# Reading a nanobody interface, one change at a time

Target, DUF1659 domain-containing protein from Bacillaceae: MAQTVAAATSLRIYFETGMNEKGDPIYKSKTLSNVKNSATADQLHQAAQAFGSLSEHPVNSVQRNDTFDVIA

Starting nanobody, numbered sequentially along the chain: DVQLVESGGGLVHPGGSLRLSCAASGRTSGIVMIGWFRQAPGKDREFVAAIFVSLELTYYADSVQGRFTISRDNDKNSVYLQMNSLKPEDTAVYYCAALAPNTFSDRPSFKIYWGRGTQVTVSS

Backbone model:
Amino acid sequence: MAQTVAAATSLRIYFETGMNEKGDPIYKSKTLSNVKNSATADQLHQAAQAFGSLSEHPVNSVQRNDTFDVIA
Amino acid sequence: DVQLVESGGGLVHPGGSLRLSCAASGRTSGIVMIGWFRQAPGKDREFVAAIFVSLELTYYADSVQGRFTISRDNDKNSVYLQMNSLKPEDTAVYYCAALAPNTFSDRPSFKIYWGRGTQVTVSS
Repeated sequence: MAQTVAAATSLRIYFETGMNEKGDPIYKSKTLSNVKNSATADQLHQAAQAFGSLSEHPVNSVQRNDTFDVIA
Repeated sequence: DVQLVESGGGLVHPGGSLRLSCAASGRTSGIVMIGWFRQAPGKDREFVAAIFVSLELTYYADSVQGRFTISRDNDKNSVYLQMNSLKPEDTAVYYCAALAPNTFSDRPSFKIYWGRGTQVTVSS
């Protein structure tokens, strides 16, 4: 019988780093890997805000990505 | 308030190793992130490595990835930086830093606490 098993959780933080010649925002991202699958939204948000306070650029958005293995 | 005391710096030959320690005291229960920065003479302070406490997650600057390891003592408010395969460009004053939430802010913000620094010199 096949199962889905949590394999990885990561947190991607997008920073607004400037503007292009047309005035559109330029974004860069940083990915924090090896996040525990049990992490809560509050913990992730706090981590992103803490990481952002070390950055010279403001945090634009934060995403959680989960990967699951499908095995038999 | 949080107080941070670094130790373990010194002189080492290229390829050598050092282990830095940072002892945190005071109101440490609020620390959300603790880590290391460094500043070489004439350069801006740069990030080295950090632990996000509640997530038990480590993050490293590209320049030290694979050579440095940050860890935290489970029973103490101590953080360690194991520095292996040291290079002359790693020469700097290394500062411990801790981030804790501001208690009077209407928006999420952090106060940064800094140690006094410990000198690391990598020279042949």

Every structure and every binding outcome below is computed; nothing was measured in a laboratory.

## Ser54 to Thr and Phe110 to Tyr

Suppose Ser54 to Thr and Phe110 to Tyr were introduced into the binder. What would happen to its binding? Ser54, in CDR2, only grazes the target's Gln43 and Gln46. Phe110, in CDR3, lies against the target's Gln49 and Ala50.

Probably little change at all, so the parent sequence stays as it is. In the model, Thr54 and Tyr110 each form a hydrogen bond to the target's Gln46, but the packing of residue 110 on Gln49 and Ala50 is no longer seen. Perhaps the new polar contacts and the lost packing roughly cancel.

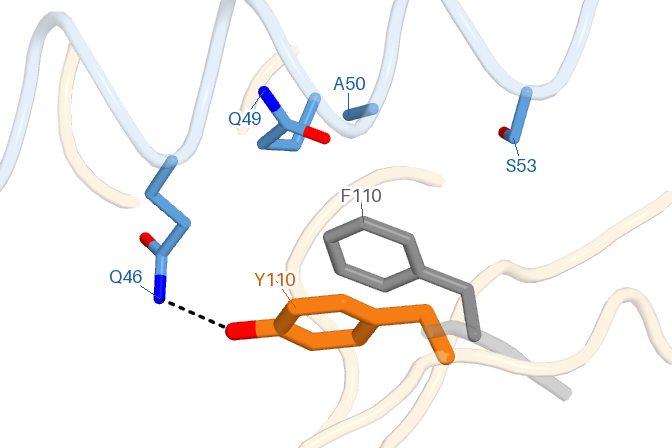
Phe110 to Tyr, with the old side chain in gray, the new one in orange and the target's Gln46, Gln49, Ala50 and Ser53 in blue. The close-ups each come from a single predicted structure, whose polar contacts are dashed; the description keeps to bonds found in a majority of the models.

## Gly30 to Ser, Met33 to Leu and Val53 to Phe

I need a binder at least as good as the parent sequence. Does the variant with Gly30 to Ser, Met33 to Leu and Val53 to Phe clear that bar? Met33, in CDR1, packs against the target's Leu54. Gly30 (CDR1) and Val53 (CDR2) have no steady contact with the target.

Yes, it is predicted to match the parent, though not to pass it, so nothing is carried forward. Leu33 still covers Leu54 and also reaches the target's Ala50, while Ser30 and Phe53 remain out of contact. One nonpolar side chain has replaced another at 33, which probably explains the small effect.

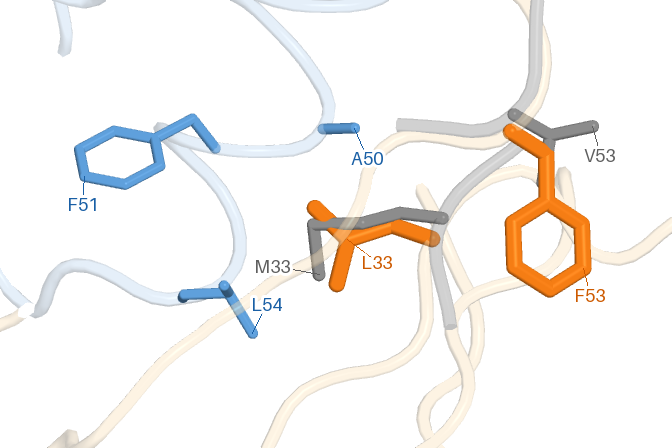
Met33 to Leu and Val53 to Phe, near the target's Ala50, Phe51 and Leu54.

## Leu99 to Ile and Pro101 to Thr

Is the pair Leu99 to Ile and Pro101 to Thr likely to make the binder stickier toward the target? Both residues are in CDR3. Leu99 packs on the target's Ala50 and Leu54; Pro101 makes only slight contact with Gln46.

No, stickiness is likely unchanged, and the parent sequence stands. Ile99 keeps both of Leu99's partners, and Thr101 touches Gln46 as lightly as proline did. Elsewhere, the binder's Leu57 loses its contact with the target's Val35. Leucine and isoleucine are similar in size and greasiness, so a near-tie is unsurprising.

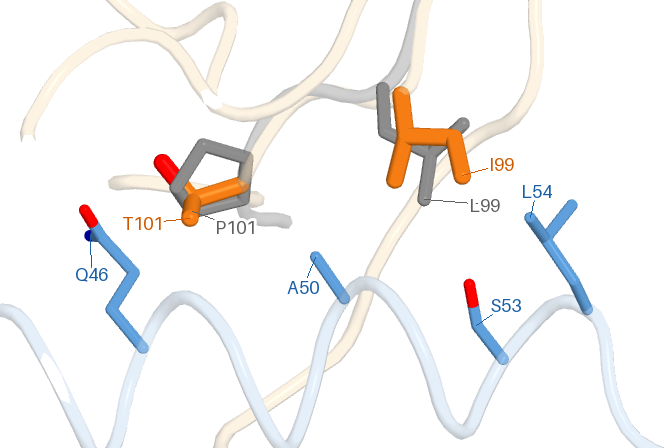
Leu99 to Ile and Pro101 to Thr, near the target's Gln46, Ala50, Ser53 and Leu54.

## Met33 to Glu and Pro101 to Asp

Is the pair Met33 to Glu and Pro101 to Asp something I'd regret ordering, binding-wise? Met33 still rests on the target's Leu54, and Pro101 still grazes Gln46.

Probably; binding is predicted to get worse, and the parent sequence is kept. The model doesn't settle on a reliable placement for this variant, so its new contacts can't be read. A likely reason is that Glu33 puts a negative charge where a nonpolar side chain had met nonpolar Leu54. Asp101 adds a second charge, and the trial can't separate the two.

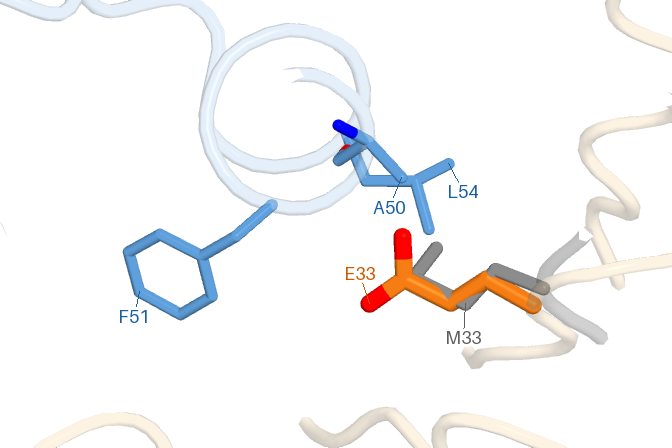
Met33 to Glu, near the target's Ala50, Phe51 and Leu54.

## Glu56 to Asp and Pro108 to Tyr

What is the expected binding outcome of Glu56 to Asp and Pro108 to Tyr, relative to the parent sequence? Glu56, in CDR2, packs on the target's Lys36 and forms a salt bridge with it. Pro108, in CDR3, has no steady contact.

Likely much improved, and both changes enter the parent sequence. Asp56 now only brushes Lys36, so the salt bridge is gone. Tyr108, however, packs on the target's His45, Gln46 and Gln49. Around them, Met33 gains Phe51, Phe52 gains Gln46 and Tyr59 gains Lys30, while Phe52 loses Leu32, Leu55 loses Leu44 and Leu57 loses Asn34. The broad aromatic ring at 108 is a plausible source of the gain, but the changes were never tested apart.

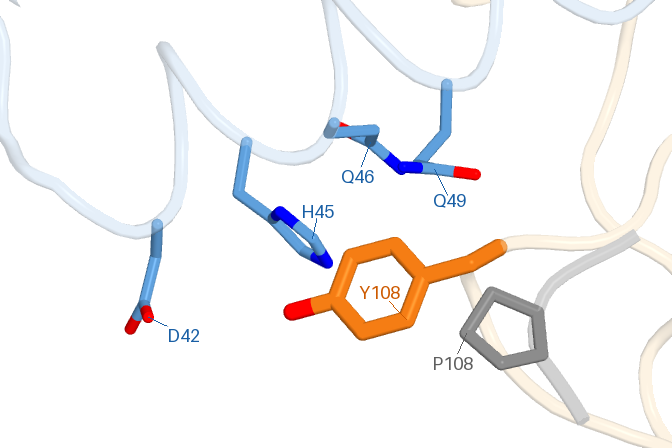
Pro108 to Tyr, near the target's Asp42, His45, Gln46 and Gln49.

## Ser54 to Asn, Leu55 to Ala and Tyr59 to Ser

Suppose Ser54 to Asn, Leu55 to Ala and Tyr59 to Ser were introduced into the binder. What would happen to its binding? All three sit in CDR2. Ser54 lightly touches the target's Lys36 and Gln43, Leu55 packs on Ala39 and Gln43, and Tyr59 packs on Lys30, Leu32 and Phe51.

It would probably weaken a great deal, so the parent sequence is unchanged. No dependable arrangement emerges from which to read contacts. Two of the changes trade larger side chains for small ones, which likely strips away packing, though the trial can't say which loss matters more.

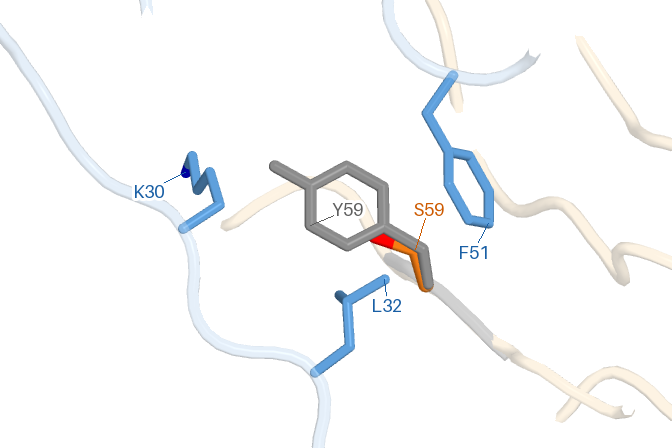
Tyr59 to Ser, laid onto the earlier design's pose, near the target's Lys30, Leu32 and Phe51.

## Met33 to Arg and Asp56 to Met

I need a binder at least as good as the parent sequence. Does the variant with Met33 to Arg and Asp56 to Met clear that bar? Met33 now packs on the target's Ala50, Phe51 and Leu54. Asp56 skims Lys36.

No, it is predicted to fall far short, and neither change is kept. Again the model offers no trustworthy placement. Arg33 would bring a positive charge to a nonpolar patch, and Met56 removes a negative charge beside a lysine. Either could hurt; the trial doesn't isolate them.

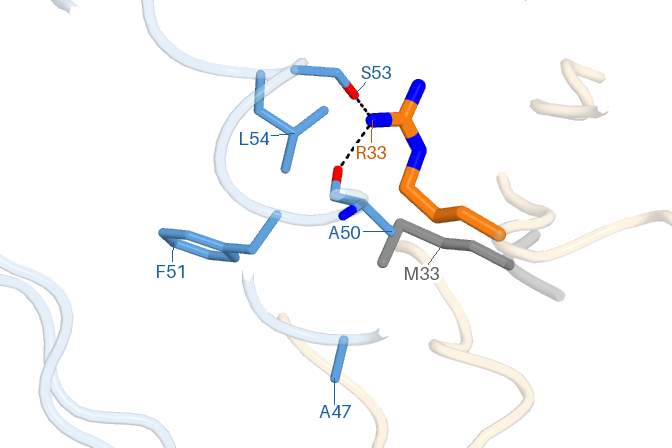
Met33 to Arg, near the target's Ala47, Ala50, Phe51, Ser53 and Leu54.

## Ser54 to Phe and Leu57 to Thr

Is the pair Ser54 to Phe and Leu57 to Thr likely to make the binder stickier toward the target? Ser54 makes slight contact with the target's Lys36 and Gln43. Leu57, also in CDR2, packs on Leu32, Val35 and Phe51.

Yes, likely stickier, and both changes are carried forward. Phe54 packs on Gln43. Thr57 keeps Val35 and hydrogen-bonds through its side chain to the backbone of the target's Ser33. Nearby, Phe52 regains Leu32, and Leu55 gains Val35 plus a backbone-to-backbone hydrogen bond with Lys36. There are costs: Met33 loses Ala50 and Phe51, and Phe47 loses Leu54. The larger side chain at 54 and the new hydrogen bond at 57 may both help, but their shares are unknown.

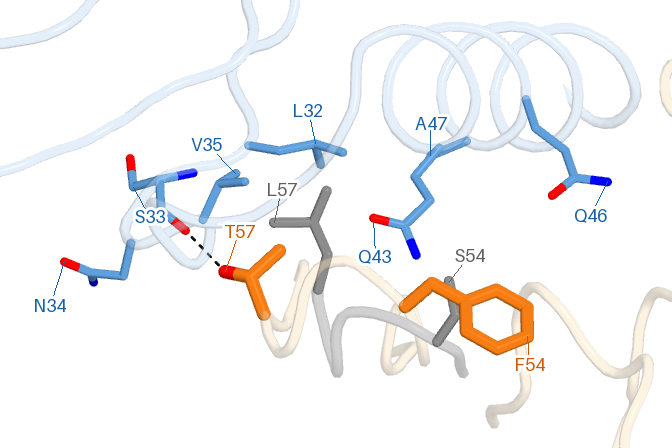
Leu57 to Thr and Ser54 to Phe, near the target's Leu32, Ser33, Asn34, Val35, Gln43, Gln46 and Ala47.

## Tyr59 to Phe, Leu99 to Phe and Arg107 to Lys

Is the set Tyr59 to Phe, Leu99 to Phe and Arg107 to Lys something I'd regret ordering, binding-wise? Tyr59 packs on the target's Leu32 and Phe51, and Leu99 on Ala50 and Leu54. Arg107, in CDR3, forms a hydrogen bond from its backbone to Gln46.

Probably; binding is predicted to get much worse, and the parent sequence stays. Phe59 keeps both of tyrosine's partners, but Phe99 holds only Leu54 and Lys107 has no steady contact. Tyr108 also loses Gln46, although Met33 regains Ala50 and Phe47 regains Leu54. The lost CDR3 contacts probably contribute, but they may not account for so large a drop.

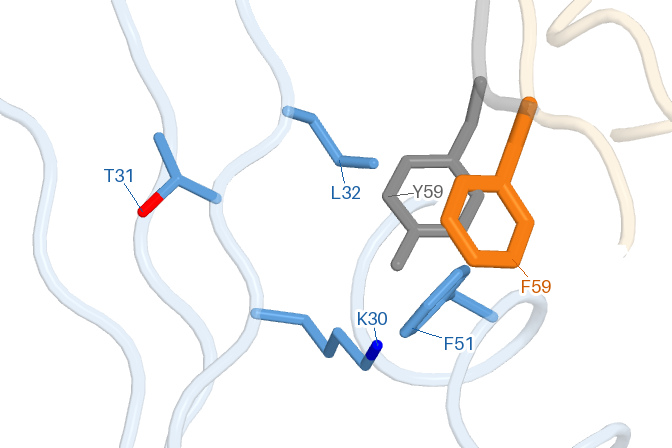
Tyr59 to Phe, near the target's Lys30, Thr31, Leu32 and Phe51.

## Tyr59 to Phe and Tyr108 to Glu

What is the expected binding outcome of Tyr59 to Phe and Tyr108 to Glu, relative to the parent sequence? Tyr59 packs on the target's Leu32 and Phe51; Tyr108 packs on His45, Gln46 and Gln49.

Likely severely impaired, so neither change is adopted. Phe59 holds its partners and adds Lys30, whereas Glu108 merely grazes His45. The backbone hydrogen bond from Arg107 to Gln46 disappears too. Losing the aromatic ring at 108 is the likelier cause, given what Phe59 retains, but a cost from its missing hydroxyl can't be excluded.

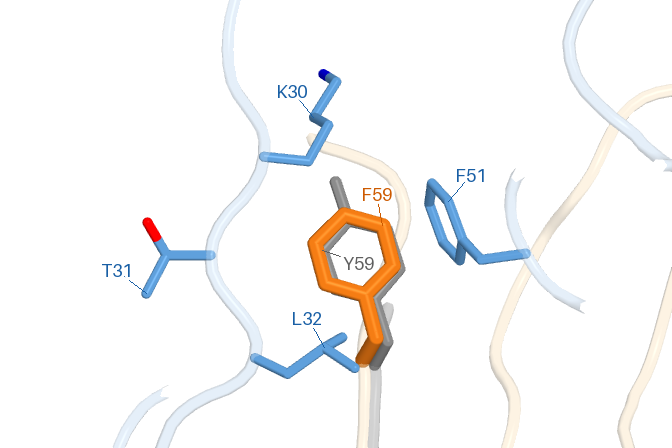
Tyr59 to Phe, near the target's Lys30, Thr31, Leu32 and Phe51.

## Val32 to Asp and Tyr59 to Thr

Suppose Val32 to Asp and Tyr59 to Thr were introduced into the binder. What would happen to its binding? Val32, in CDR1, packs on the target's Gln46. Tyr59 still covers Leu32 and Phe51.

It would probably weaken severely, and the parent sequence holds. The predicted placement is too uncertain to yield contacts. Threonine is much smaller than tyrosine and has no ring, so packing on Leu32 and Phe51 would likely suffer. Asp32 also introduces a charge, and its share is unresolved.

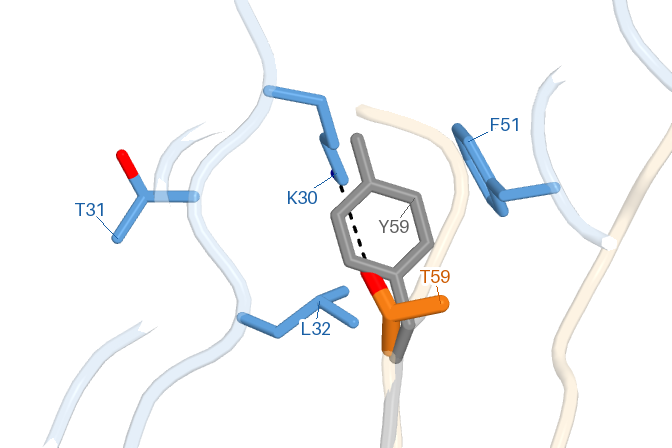
Tyr59 to Thr, near the target's Lys30, Thr31, Leu32 and Phe51.

## Met33 to Leu, Asp56 to Ser and Thr57 to Leu

I need a binder at least as good as the parent sequence. Does the variant with Met33 to Leu, Asp56 to Ser and Thr57 to Leu clear that bar? Met33 packs on the target's Leu54 and Asp56 on Lys36. Thr57 packs on Val35 and hydrogen-bonds to the backbone of Ser33.

No, it is predicted to fall far short, and all three changes are dropped. The model can't place this variant reliably. Ser56 lacks the negative charge that suits Lys36, and Leu57 can't make threonine's side-chain hydrogen bond. Those are plausible losses, but the starting nanobody carried Leu57, so leucine there isn't ruled out in itself.

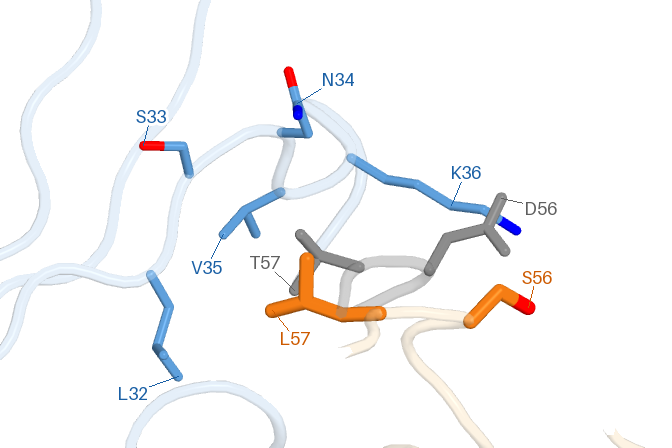
Thr57 to Leu and Asp56 to Ser, near the target's Leu32, Ser33, Asn34, Val35 and Lys36.

## Thr57 to Ser and Tyr59 to Met

Is the pair Thr57 to Ser and Tyr59 to Met likely to make the binder stickier toward the target? Thr57 has its hydrogen bond to the backbone of the target's Ser33 and its packing on Val35. Tyr59 lies on Leu32 and Phe51.

No, likely far less sticky, and the parent sequence remains. Yet the contacts look richer. Ser57 keeps the hydrogen bond and Val35 and adds Leu32; Met59 keeps both partners and adds Lys30. Tyr60 gains a backbone hydrogen bond to Lys30, and Asp62 a salt bridge with it. The contacts therefore don't explain the drop. The loss of the aromatic ring at 59 is one possibility.

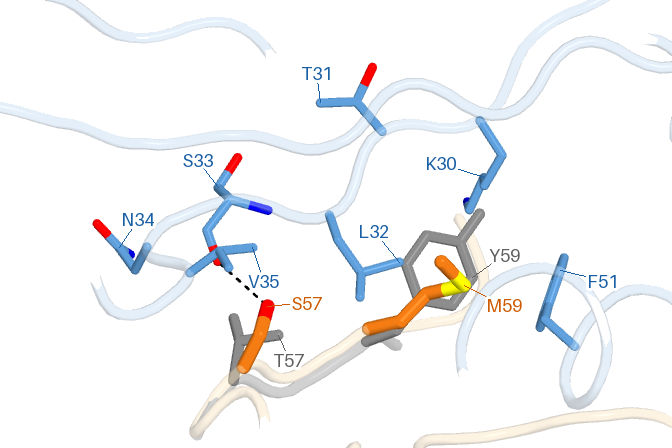
Tyr59 to Met and Thr57 to Ser, near the target's Lys30, Thr31, Leu32, Ser33, Asn34, Val35 and Phe51.

## Val32 to Asn and Phe110 to Leu

Is the pair Val32 to Asn and Phe110 to Leu something I'd regret ordering, binding-wise? Val32 packs on the target's Gln46; Phe110 packs on Gln46, Gln49 and Ala50.

Probably; binding is predicted to get much worse, and the parent sequence is retained. Asn32 still packs on Gln46, but Leu110 keeps only Gln49 and Ala50. Arg107 loses its backbone hydrogen bond to Gln46, and Tyr108 loses His45 and Gln46. Leucine's smaller, nonaromatic side chain may cover this surface less well, though Asn32 could share the blame.

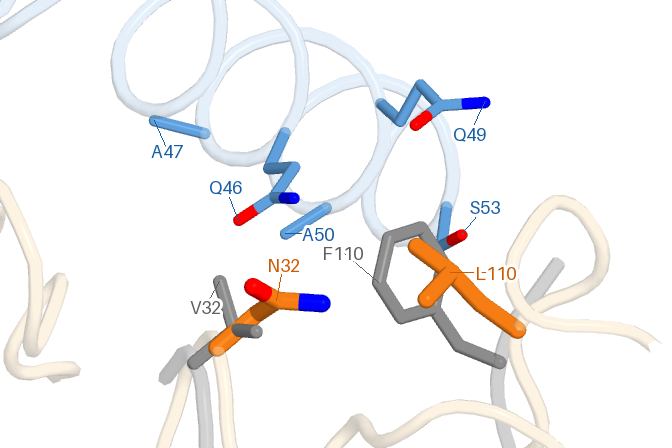
Phe110 to Leu and Val32 to Asn, near the target's Gln46, Ala47, Gln49, Ala50 and Ser53.

## Met33 to Leu, Leu99 to Val and Ser105 to Ala

What is the expected binding outcome of Met33 to Leu, Leu99 to Val and Ser105 to Ala, relative to the parent sequence? Met33 packs on the target's Leu54, and Leu99 on Ala50 and Leu54. Ser105, in CDR3, has no steady contact.

Likely improved, and all three changes join the parent sequence. Leu33 adds Phe51 to Leu54, Val99 keeps both of leucine's partners, and Ala105 stays out of contact. Val32 gains Ala50, Phe47 gains Phe51 and Tyr59 gains Thr31, at the cost of Arg107's backbone hydrogen bond to Gln46. The added nonpolar packing probably helps, but no single change can claim the credit.

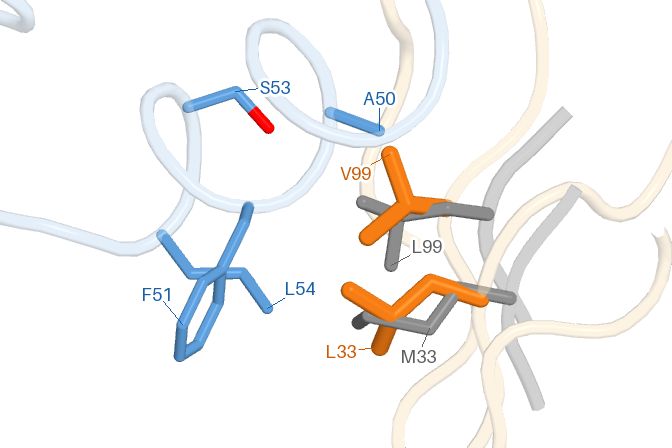
Leu99 to Val and Met33 to Leu, near the target's Ala50, Phe51, Ser53 and Leu54.

## Ala100 to Val, Asp106 to Pro and Ser109 to Thr

Suppose Ala100 to Val, Asp106 to Pro and Ser109 to Thr were introduced into the binder. What would happen to its binding? All three residues are in CDR3, and none has a steady contact with the target.

Probably little change at all, so the parent sequence stays. The replacements make no steady contact either, which fits the flat prediction.

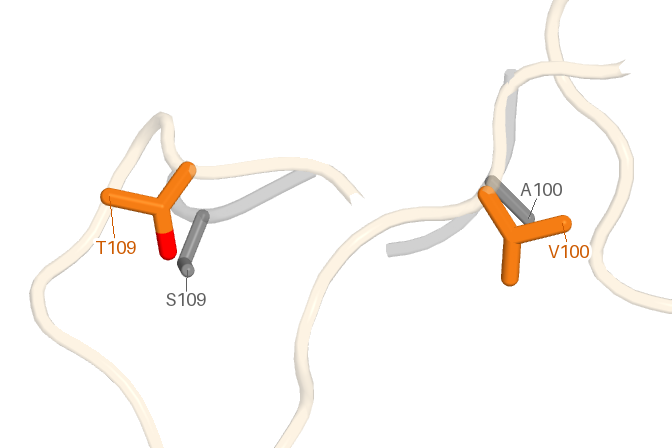
Ala100 to Val and Ser109 to Thr, with no target residue close enough to be drawn.

## Phe54 to Val and Ala100 to Val

I need a binder at least as good as the parent sequence. Does the variant with Phe54 to Val and Ala100 to Val clear that bar? Phe54 packs on the target's Gln43, while Ala100 has no steady contact.

Yes, it is predicted to match the parent, but without an advantage it isn't carried forward. Val54 still packs on Gln43 and gains a backbone hydrogen bond to Lys36; Val100 stays out of contact. Ile112 picks up Ser53, while Val32 loses Gln46 and Ala50. These gains and losses may offset one another.

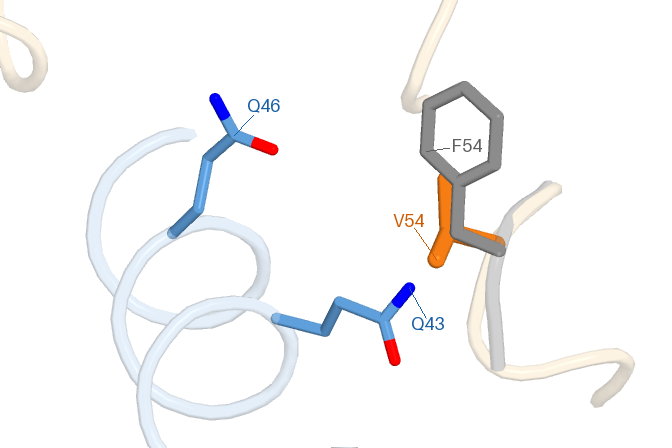
Phe54 to Val, near the target's Gln43 and Gln46.

## Phe54 to Val and Lys111 to Leu

Is the pair Phe54 to Val and Lys111 to Leu likely to make the binder stickier toward the target? Phe54 has the same packing on Gln43, and Lys111, in CDR3, has no steady contact.

No, stickiness is likely unchanged, and the parent sequence stands. Val54 again packs on Gln43 with a backbone hydrogen bond to Lys36, and Leu111 finds no steady partner. As before, Ile112 gains Ser53 and Val32 loses Gln46 and Ala50, a similar plausible balance.

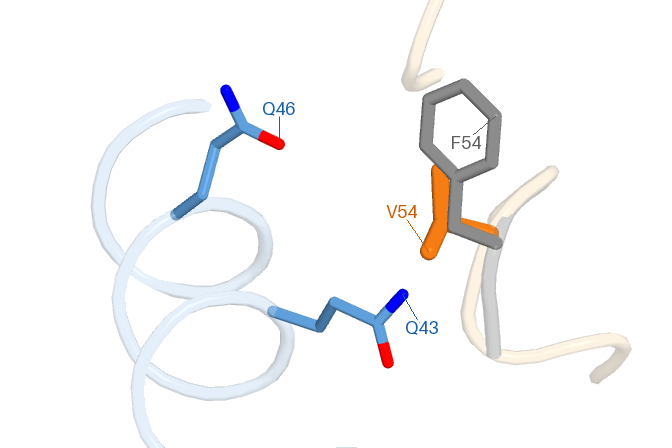
Phe54 to Val, near the target's Gln43 and Gln46.

## The overall best design

The best design is the parent sequence as it stood after Met33 to Leu, Leu99 to Val and Ser105 to Ala. It also carries Ser54 to Phe, Glu56 to Asp, Leu57 to Thr and Pro108 to Tyr, and is predicted to bind far better than the starting nanobody.

Final nanobody: DVQLVESGGGLVHPGGSLRLSCAASGRTSGIVLIGWFRQAPGKDREFVAAIFVFLDTTYYADSVQGRFTISRDNDKNSVYLQMNSLKPEDTAVYYCAAVAPNTFADRYSFKIYWGRGTQVTVSS

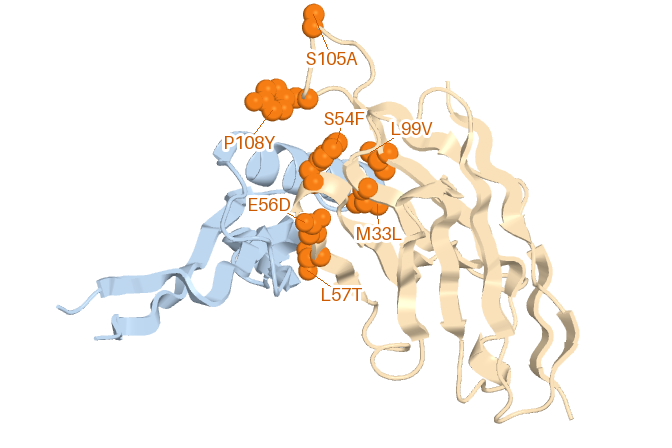
The whole final complex, with the target in pale blue, the binder in pale orange and the side chains that differ from the start as orange spheres.

## What this target wants from a binder

The predictions favor a greasy center. The target's Ala47, Ala50, Phe51 and Leu54 meet binder positions 32, 33, 52 and 99. Position 33 accepts methionine or leucine, while glutamate and arginine appear only in weakened variants. Position 99 tolerates leucine, isoleucine or valine. Valine is the safe choice at 32, since aspartate and asparagine both came with large losses, though never alone.

Aromatic side chains matter around that center. Keep tyrosine at 59: serine, phenylalanine, threonine and methionine all sat in much weaker variants, always beside other changes. Tyrosine also looks favorable at 108, and phenylalanine or tyrosine at 110.

At the edge, an acid at 56 suits the target's Lys36, and both variants without one fared badly, again in combination. Threonine at 57 can reach the backbone of Ser33. Position 54 is forgiving, with phenylalanine and valine predicted to be about equal. Leucine at 55 is worth keeping, though its only replacement was tested in company.

Positions 100, 105, 106, 109 and 111 make no steady contact, so changes there offer little predicted gain. Above all, avoid charges against the nonpolar center, and don't judge a variant by its contact list alone.